Interviewer: A tryptophan on one of the target's helices marks this site, along with tyrosines on the nearby strands. The target is an effector binding domain-containing protein from Poseidonibacter lekithochrous, and the binder is a nanobody, numbered sequentially along its chain.

Target: MIKILIFLILYTYSNALEFNFKQTALDEFEIKGFSKAIVYKTKEDRDNQIAKLWEKLFSSNNFSVKKSKDKKLYVVYTNYKKNSFDCFIGIKSDLKIKNFESKLIKDSKYQRGILKYEQNLNMSDIWDEIQKEKVNRNFKTDIEEYRLFDLSKSKYDVTIYLSSK

Starting binder: QVQLVESGGGLVQAGASLRLSCAASGSIGLGAPTYFGWYRQAPGKQRELVAAINIGFEKTNYADSVKGRFTISRDRAKNMVYLQMNSLKPEDTAVYYCNFNINFWSRPDDSWGQGTQVTVSS

What do your answers rest on?

Designer: Every structure and binding outcome here is predicted, and none is measured. Each trial mutates the binder and compares it with the reference, the best design so far.

Interviewer: In CDR3, F104 lies against the target's W54, Y117, Y146 and Y156, with a backbone hydrogen bond to M123. S106 grazes target N122. Could F104→M + S106→T weaken the interaction?

Designer: Unlikely; predicted binding stays similar. Methionine keeps the backbone bond and meets Y117, M123 and Y146, while threonine brushes target N48. A flexible hydrophobic chain seems an adequate substitute for the ring.

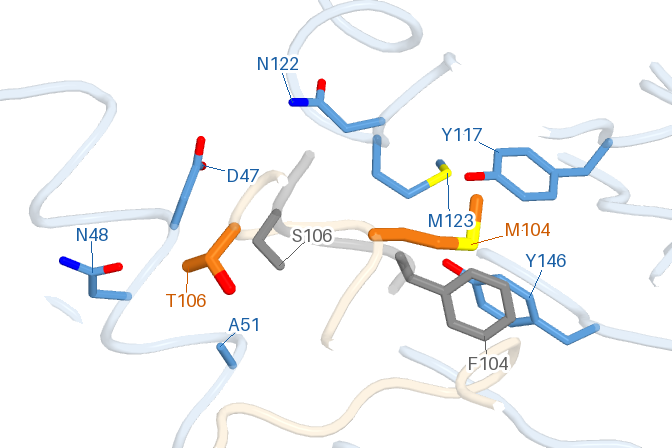
F104→M + S106→T near target Y117, M123 and Y146, with old side chains gray, new ones orange and target residues blue. These views use one predicted model apiece and draw its polar contacts as dashes; some don't hold up in repeat predictions, and the text doesn't count them.

Interviewer: F57 in CDR2 nestles among target L73, Y146, R147, L148 and Y156. Would F57→G bind better or worse?

Designer: Far worse in the prediction, with no reliable pose. Glycine has no side chain, so it presumably leaves this largely hydrophobic pocket empty.

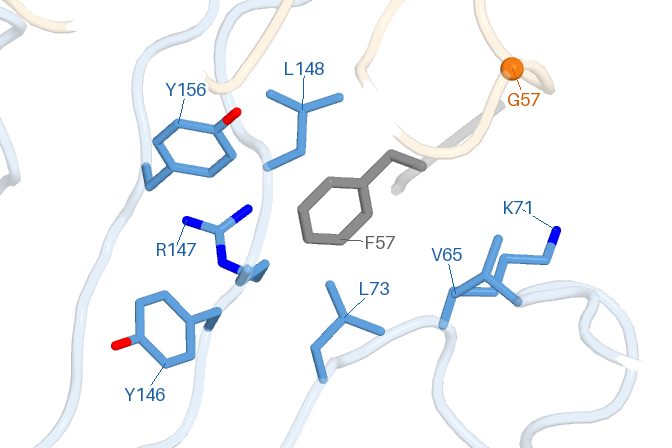
F57→G laid onto the earlier design's pose, near target L73, Y146 and L148.

Interviewer: Back at F104, among the target's aromatic rings, does F104→L improve complementarity?

Designer: No, predicted binding is about the same. Leucine retains target Y146 and the backbone bond to M123, again suggesting that a ring is optional here.

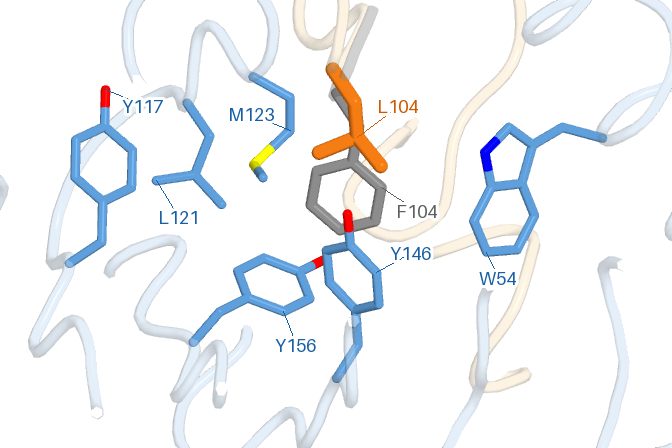
F104→L near target W54, M123 and Y146.

Interviewer: P108 in CDR3 rests on target N120. How does P108→V compare in affinity?

Designer: It is predicted to outperform the reference and takes its place. Valine makes no lasting target contact, so the contacts don't explain the gain. Removing proline may let the loop settle differently.

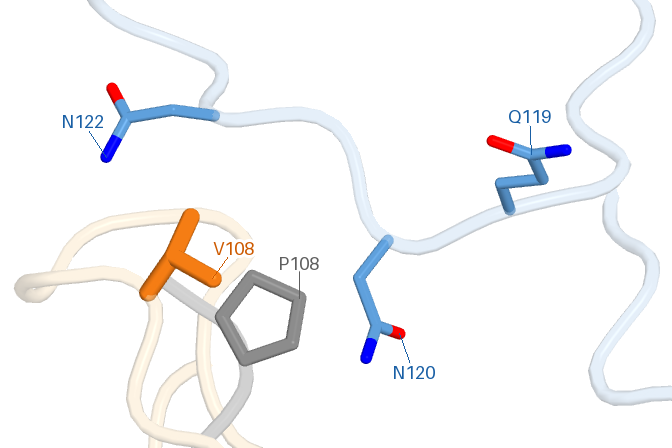
P108→V near target Q119, N120 and N122.

Interviewer: L30 in CDR1 skims target A51 and E55, and F57 occupies its pocket. Could L30→I + F57→I weaken the interaction?

Designer: Yes, it likely weakens it greatly, and no convincing pose emerges. Isoleucine may fill the pocket poorly compared with a flat ring, though either mutation could contribute.

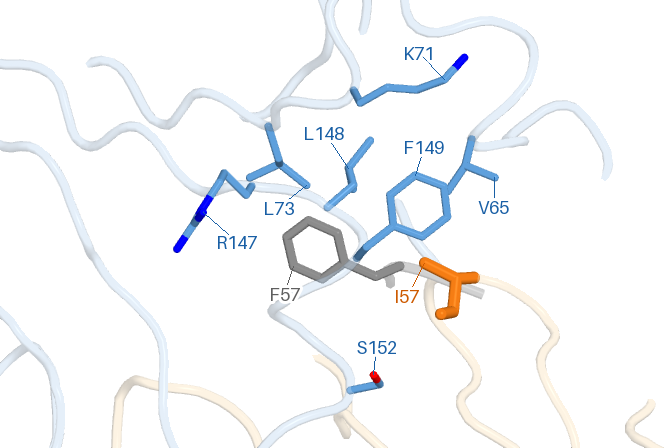
F57→I near target L73, R147 and L148.

Interviewer: F57→Y adds a hydroxyl to the ring beside target L73 and L148. Better or worse?

Designer: Predicted binding drops sharply, and the pose is uncertain. The pocket may lack room for the hydroxyl, or a partner to hydrogen-bond with it.

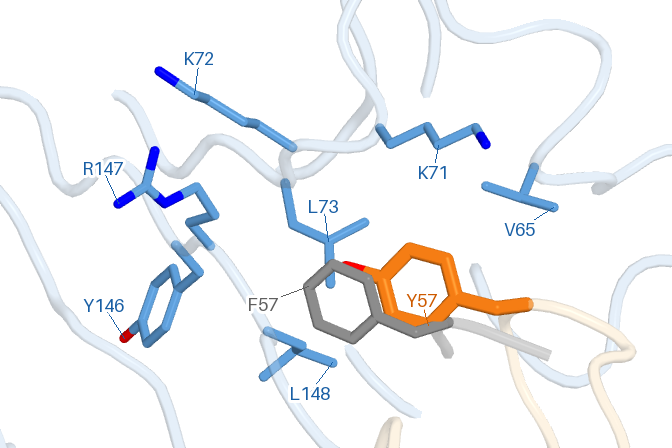
F57→Y near target L73, Y146 and L148.

Interviewer: Y35 in CDR1 leans on target L151. Does Y35→L improve the fit?

Designer: No, modelled binding worsens. Leucine still reaches L151, but binder E58 loses its hydrogen bond to the backbone of target V65. The larger tyrosine may help position the binder.

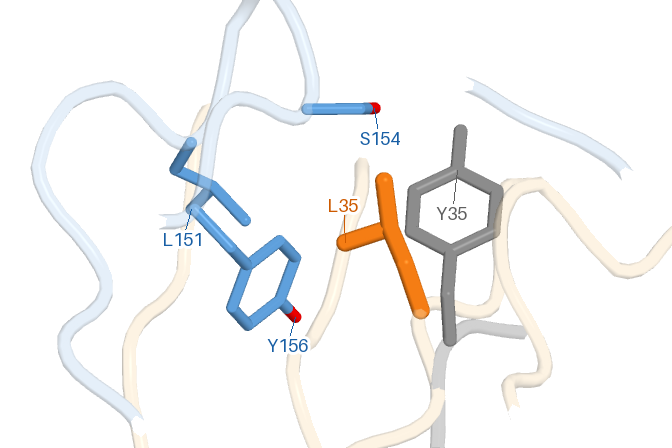
Y35→L near target L151, S154 and Y156.

Interviewer: I28 in CDR1 grazes target E55, and G56 in CDR2 lightly touches target F58, F63, V65 and L73. How does I28→Y + G56→V compare?

Designer: It falls far short in the prediction, without a dependable pose. Valine could crowd the surface or strain a turn that needs glycine, but the tyrosine may share the blame.

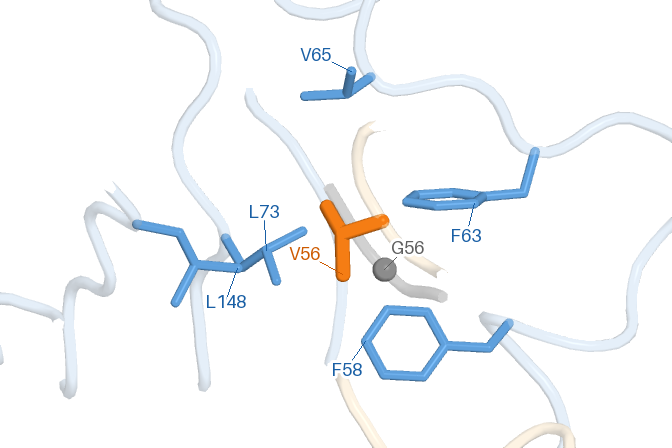
G56→V near target F58, F63, V65 and L73.

Interviewer: Further along from F57 and its pocket, binder N61 contacts target L151. Could F57→W + N61→Y weaken the interaction?

Designer: Yes, a large loss is predicted, with no settled placement. Tryptophan may be too big for the pocket, although its effect can't be separated from the tyrosine's.

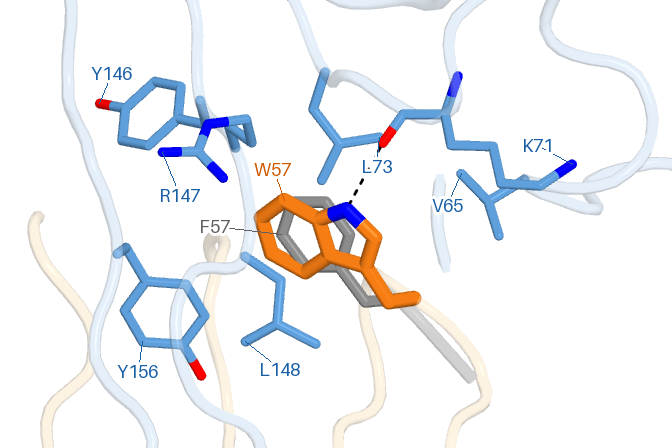
F57→W near target L73, Y146 and L148.

Interviewer: In CDR1, A32 sits against target W54 and F58, while I28 brushes E55. Is I28→N + A32→E better or worse?

Designer: Worse; predicted binding drops. Asparagine meets target A51 and K52, but glutamate only skims A51, W54 and F58. Binder I102 gains target Q119 and S154, while binder E58 loses its bond to V65. A charge probably suits those aromatic rings poorly.

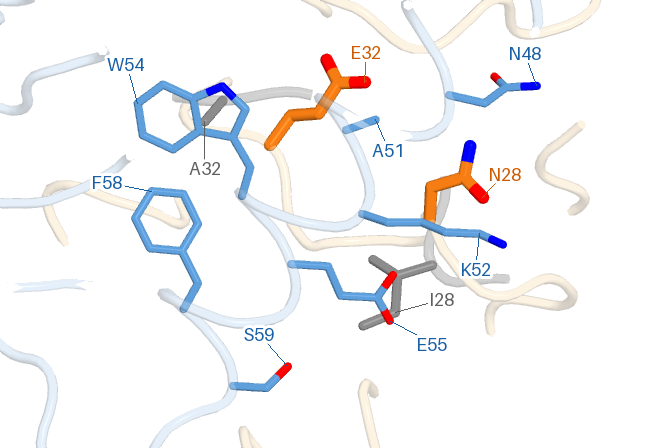
I28→N + A32→E near target A51, K52, W54 and F58.

Interviewer: Does A32→E alone, at that spot against W54 and F58, improve complementarity?

Designer: No, computed binding is far worse. Glutamate again makes only glancing contact, and the bond to V65 goes, though binder P33 gains a backbone hydrogen bond to target Y156. This points to glutamate as the problem, and suggests that I28→N softened its effect.

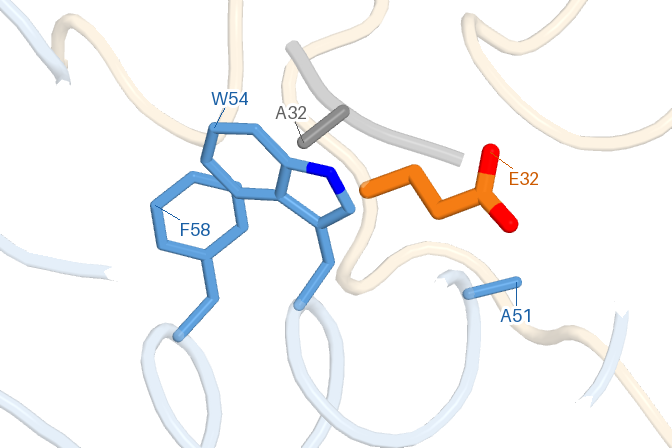
A32→E near target A51, W54 and F58.

Interviewer: Binder E58 in CDR2 rests on target S64, hydrogen-bonding to it and to the backbone of V65. How does E58→D compare?

Designer: It falls short of the reference in predicted affinity. Aspartate holds no steady contact. It has the same charge but is a carbon shorter, so reach probably matters.

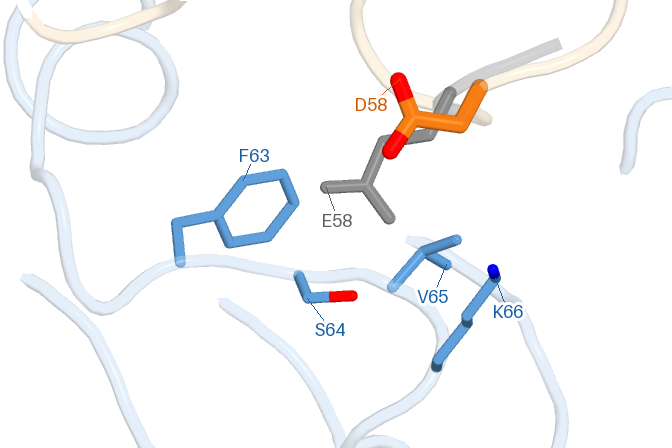
E58→D near target S64 and V65.

Interviewer: W105 in CDR3 spreads over target D47, I50, A51, M123, S124 and W127. Could W105→Y weaken the interaction?

Designer: Unlikely; it should strengthen it, and this variant becomes the reference. Tyrosine keeps D47, I50 and M123, hydrogen-bonds to target Y77 and E144, and makes a backbone bond to N122. Those polar partners plausibly reward its hydroxyl.

Elsewhere, binder L30 gains target F58, A32 gains Y146, and Y35 bonds to the backbone of K153. Binder F104 gives up Y117, Y156 and its bond to M123.

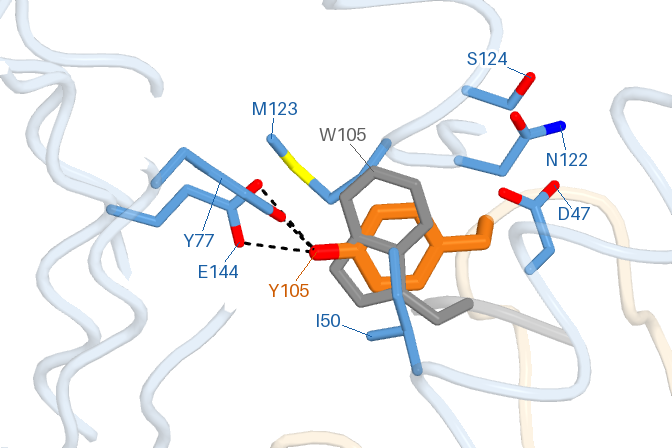
W105→Y near target Y77, M123 and E144.

Interviewer: N103 in CDR3 lies against target N120. Would N103→L bind better or worse?

Designer: Much worse, by prediction. Leucine moves to target Y117 and Y156. Some packing appears elsewhere, but the newly gained contacts of binder L30, A32 and Y35 disappear. It may pull the binder out of a favorable arrangement.

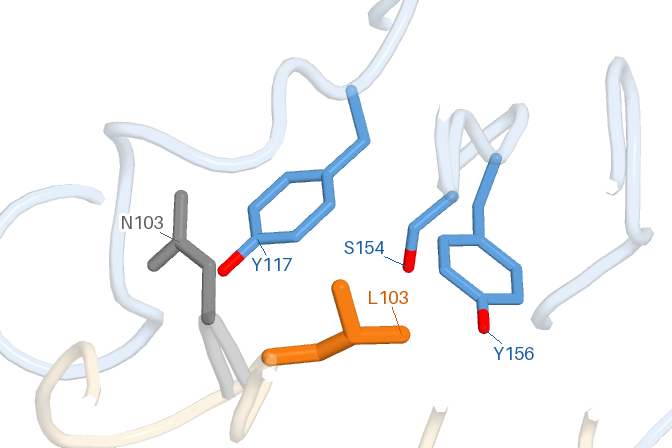
N103→L near target Y117, S154 and Y156, with the old binder laid onto the new pose.

Interviewer: L30 now sits on target E55 and F58. Does L30→V improve the fit?

Designer: No, predicted binding worsens greatly. Valine keeps both and adds target W54, while binder Y35 loses target K153 and other contacts form. The shorter chain may reseat the binder, but the contacts don't account for so large a drop.

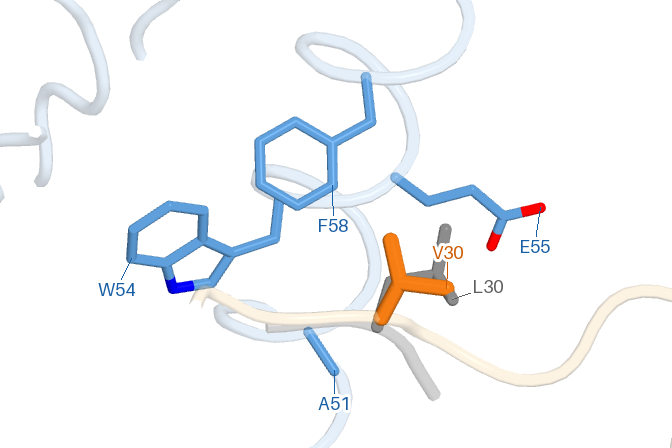
L30→V near target W54, E55 and F58.

Interviewer: In this reference, F57 touches target L73, Y146, R147 and L148. How does F57→Y compare here?

Designer: It falls far short again, with no trustworthy predicted pose. The pocket seems just as intolerant of the hydroxyl after the change at position 105.

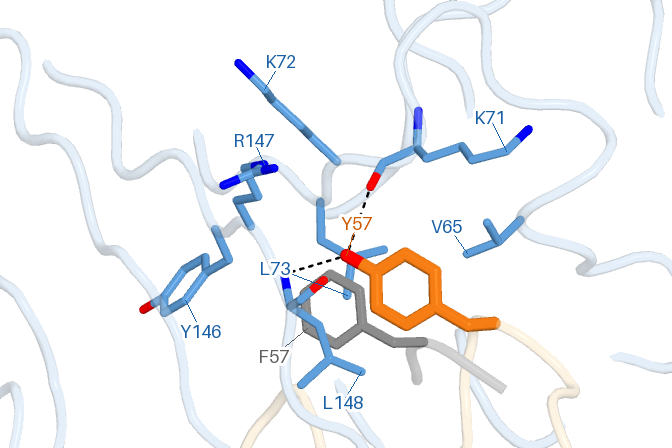
F57→Y near target L73, R147 and L148.

Interviewer: P33 in CDR1 rests on target Y156, and N103 on target N120. Could P33→F + N103→L weaken the interaction?

Designer: Unlikely; it should strengthen it, and both mutations are kept. The pose shifts. Phenylalanine packs against target Y146, Y156 and V158, while leucine just brushes Y156. Binder F104 trades target W54 for I126 and Y156, binder N61 gains L151, and Y35 loses K153.

Since N103→L alone fares badly, the new ring probably makes the difference by covering hydrophobic surface on the strands. P33→F isn't tried alone, so whether it needs the leucine is unknown.

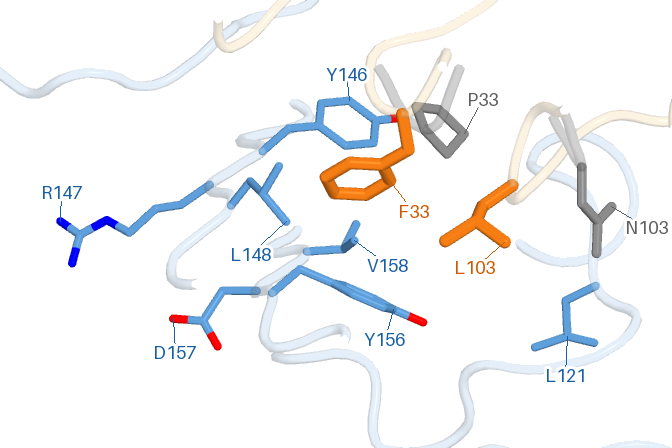
P33→F + N103→L near target Y146, Y156 and V158.

Interviewer: Which design is best overall?

Designer: The one carrying P33→F + N103→L + W105→Y + P108→V. It is predicted to bind far better than the start, with moderate confidence in its interface.

Final binder: QVQLVESGGGLVQAGASLRLSCAASGSIGLGAFTYFGWYRQAPGKQRELVAAINIGFEKTNYADSVKGRFTISRDRAKNMVYLQMNSLKPEDTAVYYCNFNILFYSRVDDSWGQGTQVTVSS

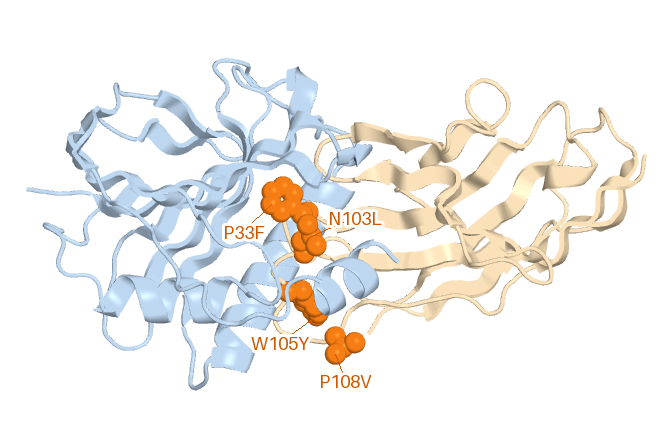
The final complex, with the target pale blue, the binder pale orange and side chains that differ from the start as orange spheres.

Interviewer: What does this target want from a binder?

Designer: The predictions favor phenylalanine at binder position 57, in the pocket formed by target L73, Y146, R147 and L148. They also favor phenylalanine at 33, paired with leucine at 103, and a small nonpolar residue at 32 against target W54. Glutamate at 58 has the reach for target S64, and leucine at 30 and tyrosine at 35 are worth keeping.

In CDR3, position 104 accepts several hydrophobic side chains, at least in the starting design. Valine is favored at 108 and tyrosine at 105, although the latter's hydrogen bonds don't persist in the final pose. The predictions advise against replacing F57, putting glutamate at 32, shortening the side chains at 30, 35 or 58, and introducing leucine at 103 on its own.